Target, a glycosyltransferase from Alphaproteobacteria: MAKAPGAGRTKTRLSPLLSPHEATRLGCCFLRDMTANIALAGRSTAIDAYVAFAPARSEAAFTQFVEPGTGFVLADGSIPAPAGVVALGTCLLQAMSSLFDRGYGAVGLLNADSPNLPTARLIEAARLLASPGERVVLGSASDGGYYLIGMKAAHADVFRDIDWSTQRVAEQTRARAADLGLAVVELAPWYDVDDPASLRQLLQDLQGASRTAGAYGAPATARFLEANGIAERLAAKLADAGM

Starting binder, a nanobody of 126 residues: QVQLVESGGGLVQAGGSLRLSCAASGRTDDTVAMGWFRQAQGKEREFVATISLYTDSTYYTNSVKGRFTISRDDATNTVYLQMNSLKPEDTAIYYCAASYVYVTGSDNWDPFYDYWGQGTQVTVSS

In silico complex, binder last:
Amino acid sequence: MAKAPGAGRTKTRLSPLLSPHEATRLGCCFLRDMTANIALAGRSTAIDAYVAFAPARSEAAFTQFVEPGTGFVLADGSIPAPAGVVALGTCLLQAMSSLFDRGYGAVGLLNADSPNLPTARLIEAARLLASPGERVVLGSASDGGYYLIGMKAAHADVFRDIDWSTQRVAEQTRARAADLGLAVVELAPWYDVDDPASLRQLLQDLQGASRTAGAYGAPATARFLEANGIAERLAAKLADAGM
Amino acid sequence: QVQLVESGGGLVQAGGSLRLSCAASGRTDDTVAMGWFRQAQGKEREFVATISLYTDSTYYTNSVKGRFTISRDDATNTVYLQMNSLKPEDTAIYYCAASYVYVTGSDNWDPFYDYWGQGTQVTVSS
Repeated sequence: MAKAPGAGRTKTRLSPLLSPHEATRLGCCFLRDMTANIALAGRSTAIDAYVAFAPARSEAAFTQFVEPGTGFVLADGSIPAPAGVVALGTCLLQAMSSLFDRGYGAVGLLNADSPNLPTARLIEAARLLASPGERVVLGSASDGGYYLIGMKAAHADVFRDIDWSTQRVAEQTRARAADLGLAVVELAPWYDVDDPASLRQLLQDLQGASRTAGAYGAPATARFLEANGIAERLAAKLADAGM
Repeated sequence: QVQLVESGGGLVQAGGSLRLSCAASGRTDDTVAMGWFRQAQGKEREFVATISLYTDSTYYTNSVKGRFTISRDDATNTVYLQMNSLKPEDTAIYYCAASYVYVTGSDNWDPFYDYWGQGTQVTVSS
């Protein structure tokens, strides 16, 4: 069973709070913690971890920032895609199809923006994908997207006619699964870290405020945020805005 | 440990209405969905309706669409099943159930539900 969206993109909504260099380093910390979290889930279930990466031949840029034993799969959108599968959908289909072609019985795709995702979400997704029967496993984000999508075969039409980067992504994905006669099994929601408000939520959760939610500790991210005084800088920014 | 207590069952004439209630208590933080199932005498338990505790999205078995409505009250951790236009075929023990996932489009529902109430009898007379 495999996981991973690869996102080497900077966190532009965190500017000017973070410099471009700091945003890039934070993204590397996220990738390290997310791949380590997958490996931790793999102690309870059978999971092989992959980074879905772009551009082609850029694996070496990620090697220092991933958990040891993490594989790589290209997801640059360079495939012949069915009608209506566009943009991010092409990348997701490419990664999923490549892993199915390697002989996996199920594939989970995870974003790279939830460093503290509870390990229990990954374990539950893996168990649902290992159980008999066809289904789509979906972890919904509060912004109308998803942090996780899992399938047991490469159902390309799940990605058909999706308005990517909108709040309708999860809704449309459910509709495509229903059109295919697939059960949709939705996990508890989680948040992405992509703006000052979600970064504040991350800081609160890393300080133990979300122990009842079972949040992952995200130690690389936590050390980076602490070492660079991000909590203090964010507090000052929010105080200046009257927050 | 989630505990579920149903109420509101009883005897009603065909064409009548009932509202079932299910109060959830205990460690409900991880619960994603609640639903209703029913079991008529001599039959297997069947899915009736479910509601997402995060989005209020609902899903119904075909035989109750348009007649039954599932809803919830966050303040009291209670889920309701409003049953209208009741038929003798609706006679069953109705069970409340809770799940760590919200499911739609399944043909095998029971394995997704982790906690079950004791059931409440609904009897619809002609």

The site centres on a strand of the target, V184 to E186, and the loop that follows it, L187 to P189, with L128 contributed by a helix. Apart from the acidic E186, these residues are nonpolar. The binder lays V101 to T104 of its CDR3 loop along the strand and rests F112 against target L128 and V185, while CDR1 and CDR2 meet the target loop. Residues are numbered sequentially along each chain, not by an antibody scheme. All structures and changes in binding here are computed predictions, not measurements.

## Mutant 1: Y102→N

Binder Y102, in CDR3, lies against target E186, and their backbones share a hydrogen bond. Is the Y102→N mutant predicted to outperform the starting design?

Result: No, it is predicted to underperform by a wide margin, and no reliable binding pose emerges. Asparagine has the same backbone groups to offer, so the loss probably comes from removing the broad ring, which may help hold this stretch against the target strand.

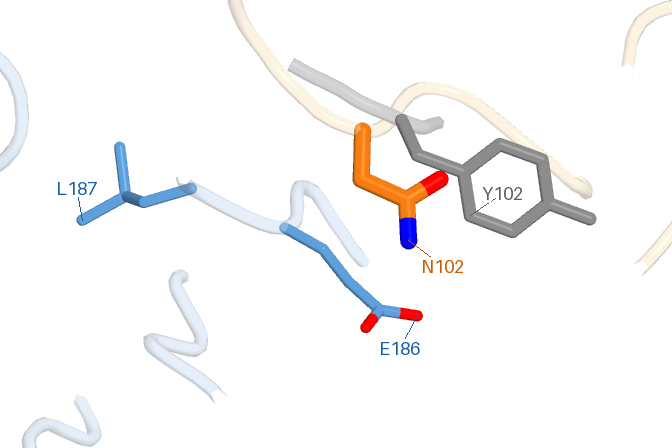
Y102→N is overlaid on the earlier design's pose, with the old side chain gray, the new one orange and target E186 and L187 blue. Throughout, dashed lines are the polar contacts of just the one model drawn; the text follows the consensus of the predictions, so the two can differ.

## Mutant 2: S52→N

Binder S52 sits in CDR2 and has no lasting contact with the target. Would ordering S52→N be expected to give a better binder than the starting design?

Result: Yes, a better binder is predicted, and this becomes the best design so far. N52 makes no lasting contact either, so the contacts do not explain the gain. The amide might help shape CDR2 from within the binder.

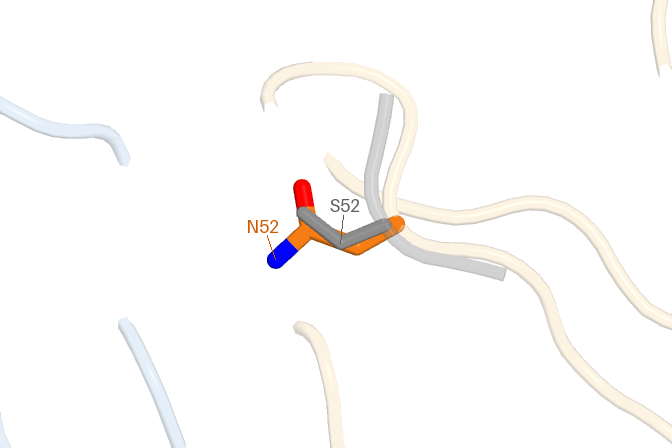
S52→N is shown with no target residue near enough to draw.

## Mutant 3: V32→F and V103→Y

Binder V32, in CDR1, rests on target A188, and binder V103, in CDR3, on target V185. Would V32→F with V103→Y strengthen the modelled grip of the best design so far?

Result: No, the predicted grip is far weaker, and the binder cannot be placed with confidence. Aromatic rings may be too bulky for places that valines fill, though either substitution could be responsible.

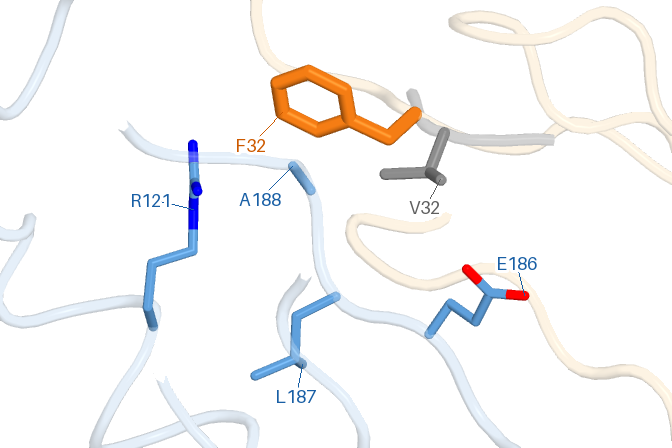
V32→F is shown with target R121, E186, L187 and A188.

## Mutant 4: S106→A

Binder S106, in CDR3, only grazes target A183. Following S106→A, how does predicted binding compare with that of the best design so far?

Result: The mutant is predicted to bind comparably and is not adopted. A106 grazes the same target residue, which suggests that the serine hydroxyl adds little at this edge of the site.

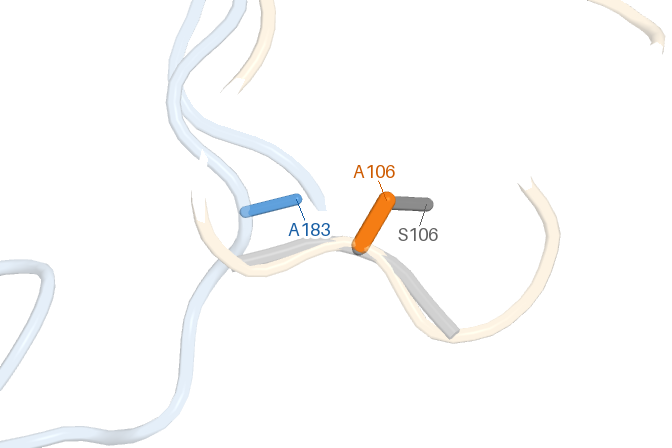
S106→A is shown beside target A183.

## Mutant 5: T31→L and S106→A

Binder T31, in CDR1, has no consistent partner on the target, while binder S106 brushes target A183. Is the mutant with T31→L and S106→A computed to be a stronger binder than the best design so far?

Result: Yes, it is computed to be stronger, and both substitutions are carried forward alongside S52→N. A106 still brushes target A183, and L31 gains no consistent contact. Since S106→A alone makes no clear difference, the gain likely depends on T31→L, by itself or in combination. The contacts do not reveal why.

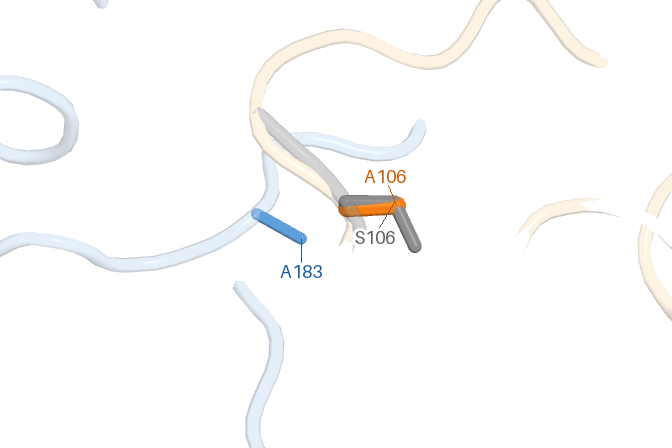
S106→A is shown in the double mutant, next to target A183.

## Mutant 6: T55→S and Y100→L

Binder T55, in CDR2, makes no stable target contact, and binder Y100, in CDR3, lightly touches target E124, E186 and A188. What do T55→S and Y100→L do to the predicted strength of the complex?

Result: Nothing notable is predicted, and neither is kept. L100 retains only a light touch on target E124. The tyrosine's other glancing contacts therefore seem dispensable, at least with an uncharged, hydrophobic replacement.

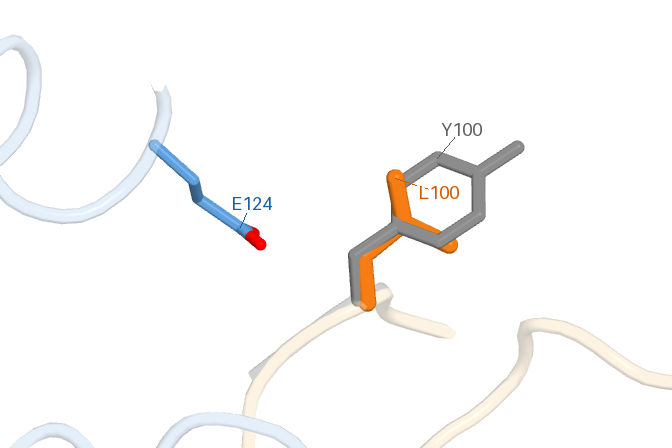
Y100→L is shown with target E124.

## Mutant 7: G105→Q

Binder G105, in CDR3, just reaches target L182 and A183. Is the G105→Q mutant predicted to outperform the best design so far?

Result: No, it is predicted to underperform, so glycine stays. Q105 rests against target A178 and forms a hydrogen bond to the backbone of target L182, so the contacts alone do not account for the decline. Glycine may allow a loop shape that is costly for glutamine, and added contacts need not repay that cost.

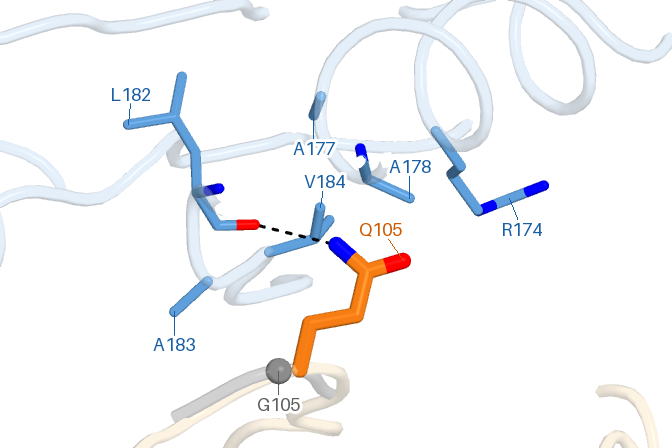
G105→Q is shown among target R174, A177, A178, L182, A183 and V184.

## Mutant 8: Y102→I

Binder Y102 leans on target E186 and pairs with its backbone. Would ordering Y102→I be expected to give a better binder than the best design so far?

Result: No, a much worse binder is expected, with no dependable pose. Isoleucine is hydrophobic, but branched where tyrosine is flat. As both it and the polar asparagine fare badly, the position seems to need the shape of a ring more than hydrophobicity alone.

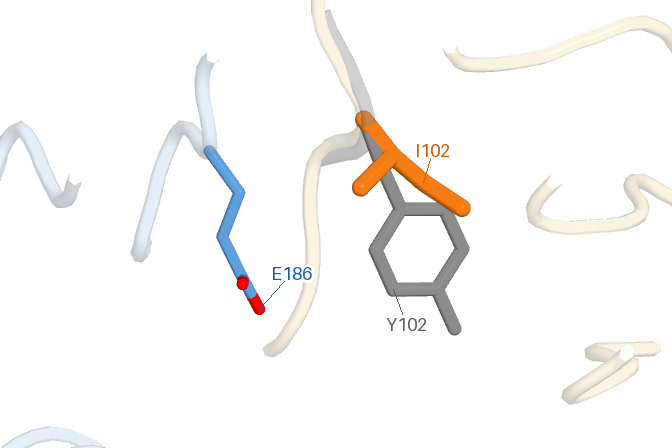
Y102→I is shown with target E186.

## Mutant 9: V103→R and T104→G

In CDR3, binder V103 sits against target V185, and binder T104 makes a backbone-to-backbone hydrogen bond with target V184. Would V103→R with T104→G strengthen the modelled grip on the target?

Result: No, the modelled grip is much weaker than that of the best design so far, and the pose is uncertain. Arginine brings a charge to a nonpolar contact, while glycine may loosen a backbone that pairs with the target strand. Either could do the damage, and this mutant cannot separate them.

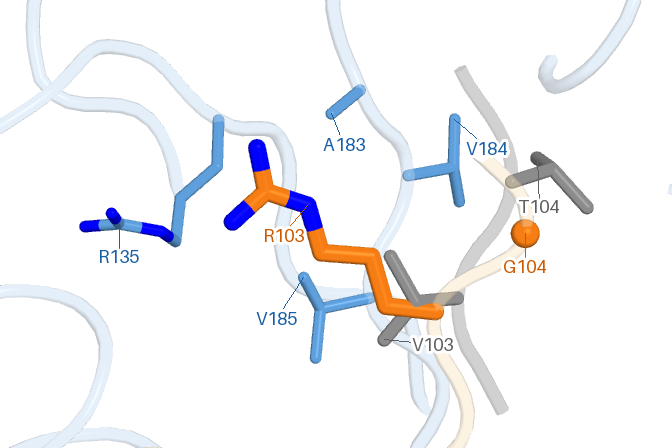
V103→R and T104→G are shown with target R135, A183, V184 and V185.

## Mutant 10: Y100→D and Y102→H

Binder Y100 skims target E124, E186 and A188, while binder Y102 lies on target E186 and bonds to its backbone. Following Y100→D and Y102→H, how does predicted binding compare with that of the best design so far?

Result: The mutant is predicted to bind worse. D100 places a negative charge near target E124, which probably repels it. H102 keeps the backbone hydrogen bond but no longer packs against target E186. Both changes may contribute. The loss is milder than with asparagine or isoleucine at 102, consistent with histidine's smaller ring partly standing in for tyrosine's.

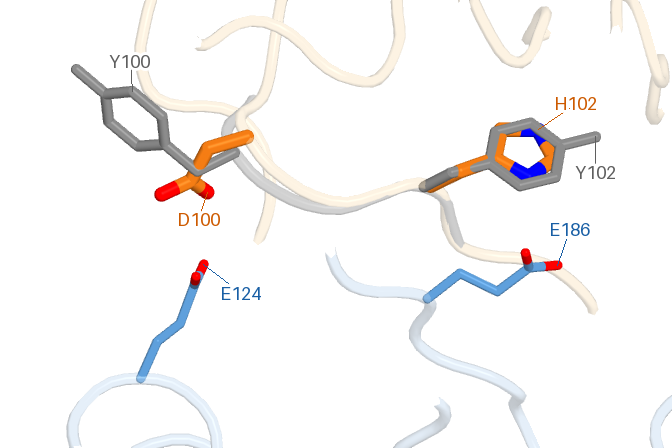
Y100→D and Y102→H are shown with target E124 and E186.

## Mutant 11: V32→Q and V103→N

Binder V32 and V103 make nonpolar contacts with target A188 and V185, respectively. Is the mutant with V32→Q and V103→N computed to be a stronger binder than the best design so far?

Result: No, it is computed to be far weaker and finds no convincing position on the target. Polar amides are probably poor partners for alanine and valine side chains, which offer no hydrogen bonds. Aromatic residues also fare badly at this pair of positions, but neither mutant shows which valine matters more.

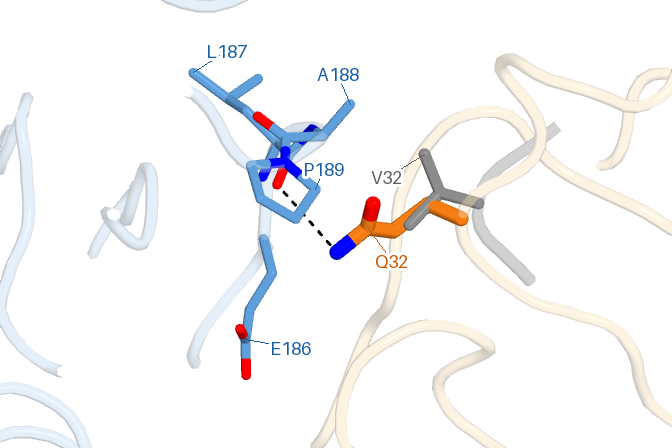
V32→Q is shown with target E186, L187, A188 and P189.

## Mutant 12: V32→R and Y54→M

Binder V32 meets target A188, and binder Y54, in CDR2, covers target A188 and P189. What do V32→R and Y54→M do to the predicted strength of the complex?

Result: They are predicted to weaken it greatly, leaving no trustworthy pose, and the best design so far stands. A long, charged arginine may fit poorly against alanine, and methionine lacks the aromatic face that often suits proline. The blame cannot be assigned to one substitution, although every mutant so far that replaces V32 suffers a large predicted loss.

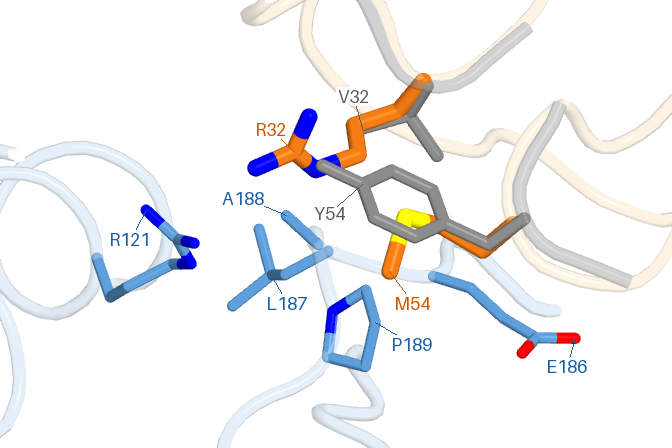
V32→R and Y54→M are overlaid on the earlier design's pose, with target R121, E186, L187, A188 and P189.

## Mutant 13: T55→S and W109→I

Neither binder T55, in CDR2, nor binder W109, in CDR3, stays in contact with the target. Is the mutant with T55→S and W109→I predicted to outperform the best design so far?

Result: No, they are predicted to perform alike, and the substitutions are left behind. S55 and I109 also lack lasting target contacts, which is probably why even the loss of a large tryptophan has so little effect.

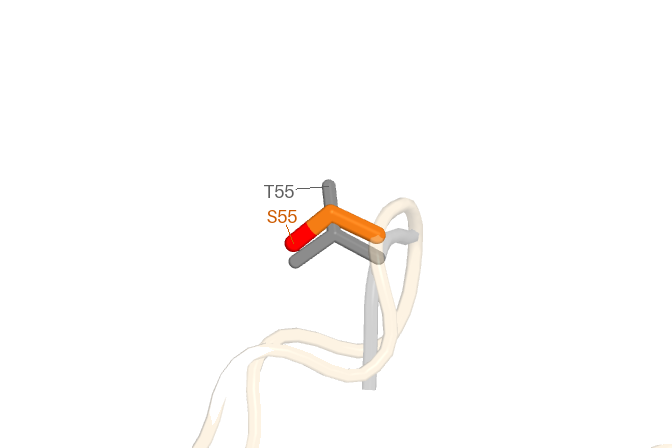
T55→S is shown with no target residue within drawing range.

## Mutant 14: T104→Y and G105→E

Binder T104 pairs its backbone with that of target V184, and binder G105 faintly touches target L182 and A183. Would ordering T104→Y with G105→E be expected to give a better binder than the best design so far?

Result: No, a far worse binder is expected, and its placement is unreliable. Losing glycine may strain the loop, as suggested for G105→Q, and a bulky tyrosine may disturb the neighbouring backbone pairing. Their separate effects are unknown.

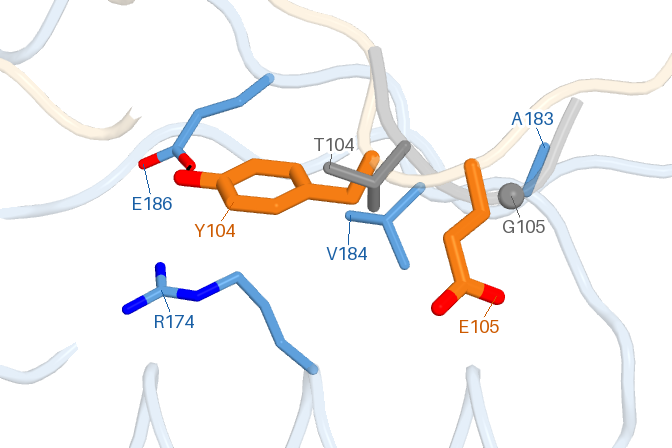
T104→Y and G105→E are shown with target R174, A183, V184 and E186.

## The resulting design

The best design overall is mutant 5, which carries T31→L, S52→N and S106→A: QVQLVESGGGLVQAGGSLRLSCAASGRTDDLVAMGWFRQAQGKEREFVATINLYTDSTYYTNSVKGRFTISRDDATNTVYLQMNSLKPEDTAIYYCAASYVYVTGADNWDPFYDYWGQGTQVTVSS

It is predicted to bind better than the starting design, and its interface is modelled with confidence. The main starting contacts all remain, and binder F112 now also lies against target R135.

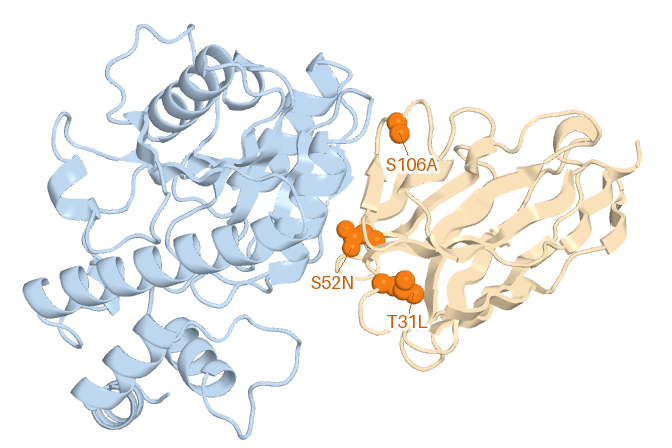
The whole final complex is shown with the target pale blue, the binder pale orange and the side chains that differ from the start as orange spheres.

## What this target wants

The predictions favor a CDR3 that runs along the target strand, with backbone hydrogen bonds from binder positions 102 and 104 to target E186 and V184. The clearest side-chain preference is at 102, where tyrosine does best of the residues tried. Binder V101 and F112 add hydrophobic packing around target V185, though no mutant tests them.

The predictions also favor keeping compact nonpolar side chains at binder 32 and 103, an aromatic ring at 54 and threonine at 104, but this evidence comes only from paired substitutions. Glycine is preferred at 105. They argue against bulky, polar or charged replacements for V32 and V103, against losing the ring at 102 and, less certainly, against a negative charge at binder 100 near target E124.

The predicted gains come from outside the main contacts, with N52 and probably L31, while the changes tried at binder 55, 106 and 109 appear neutral. The favored approach is to preserve the residues that pair with the strand and cover the nonpolar patch, and to vary the CDR1 and CDR2 positions around them.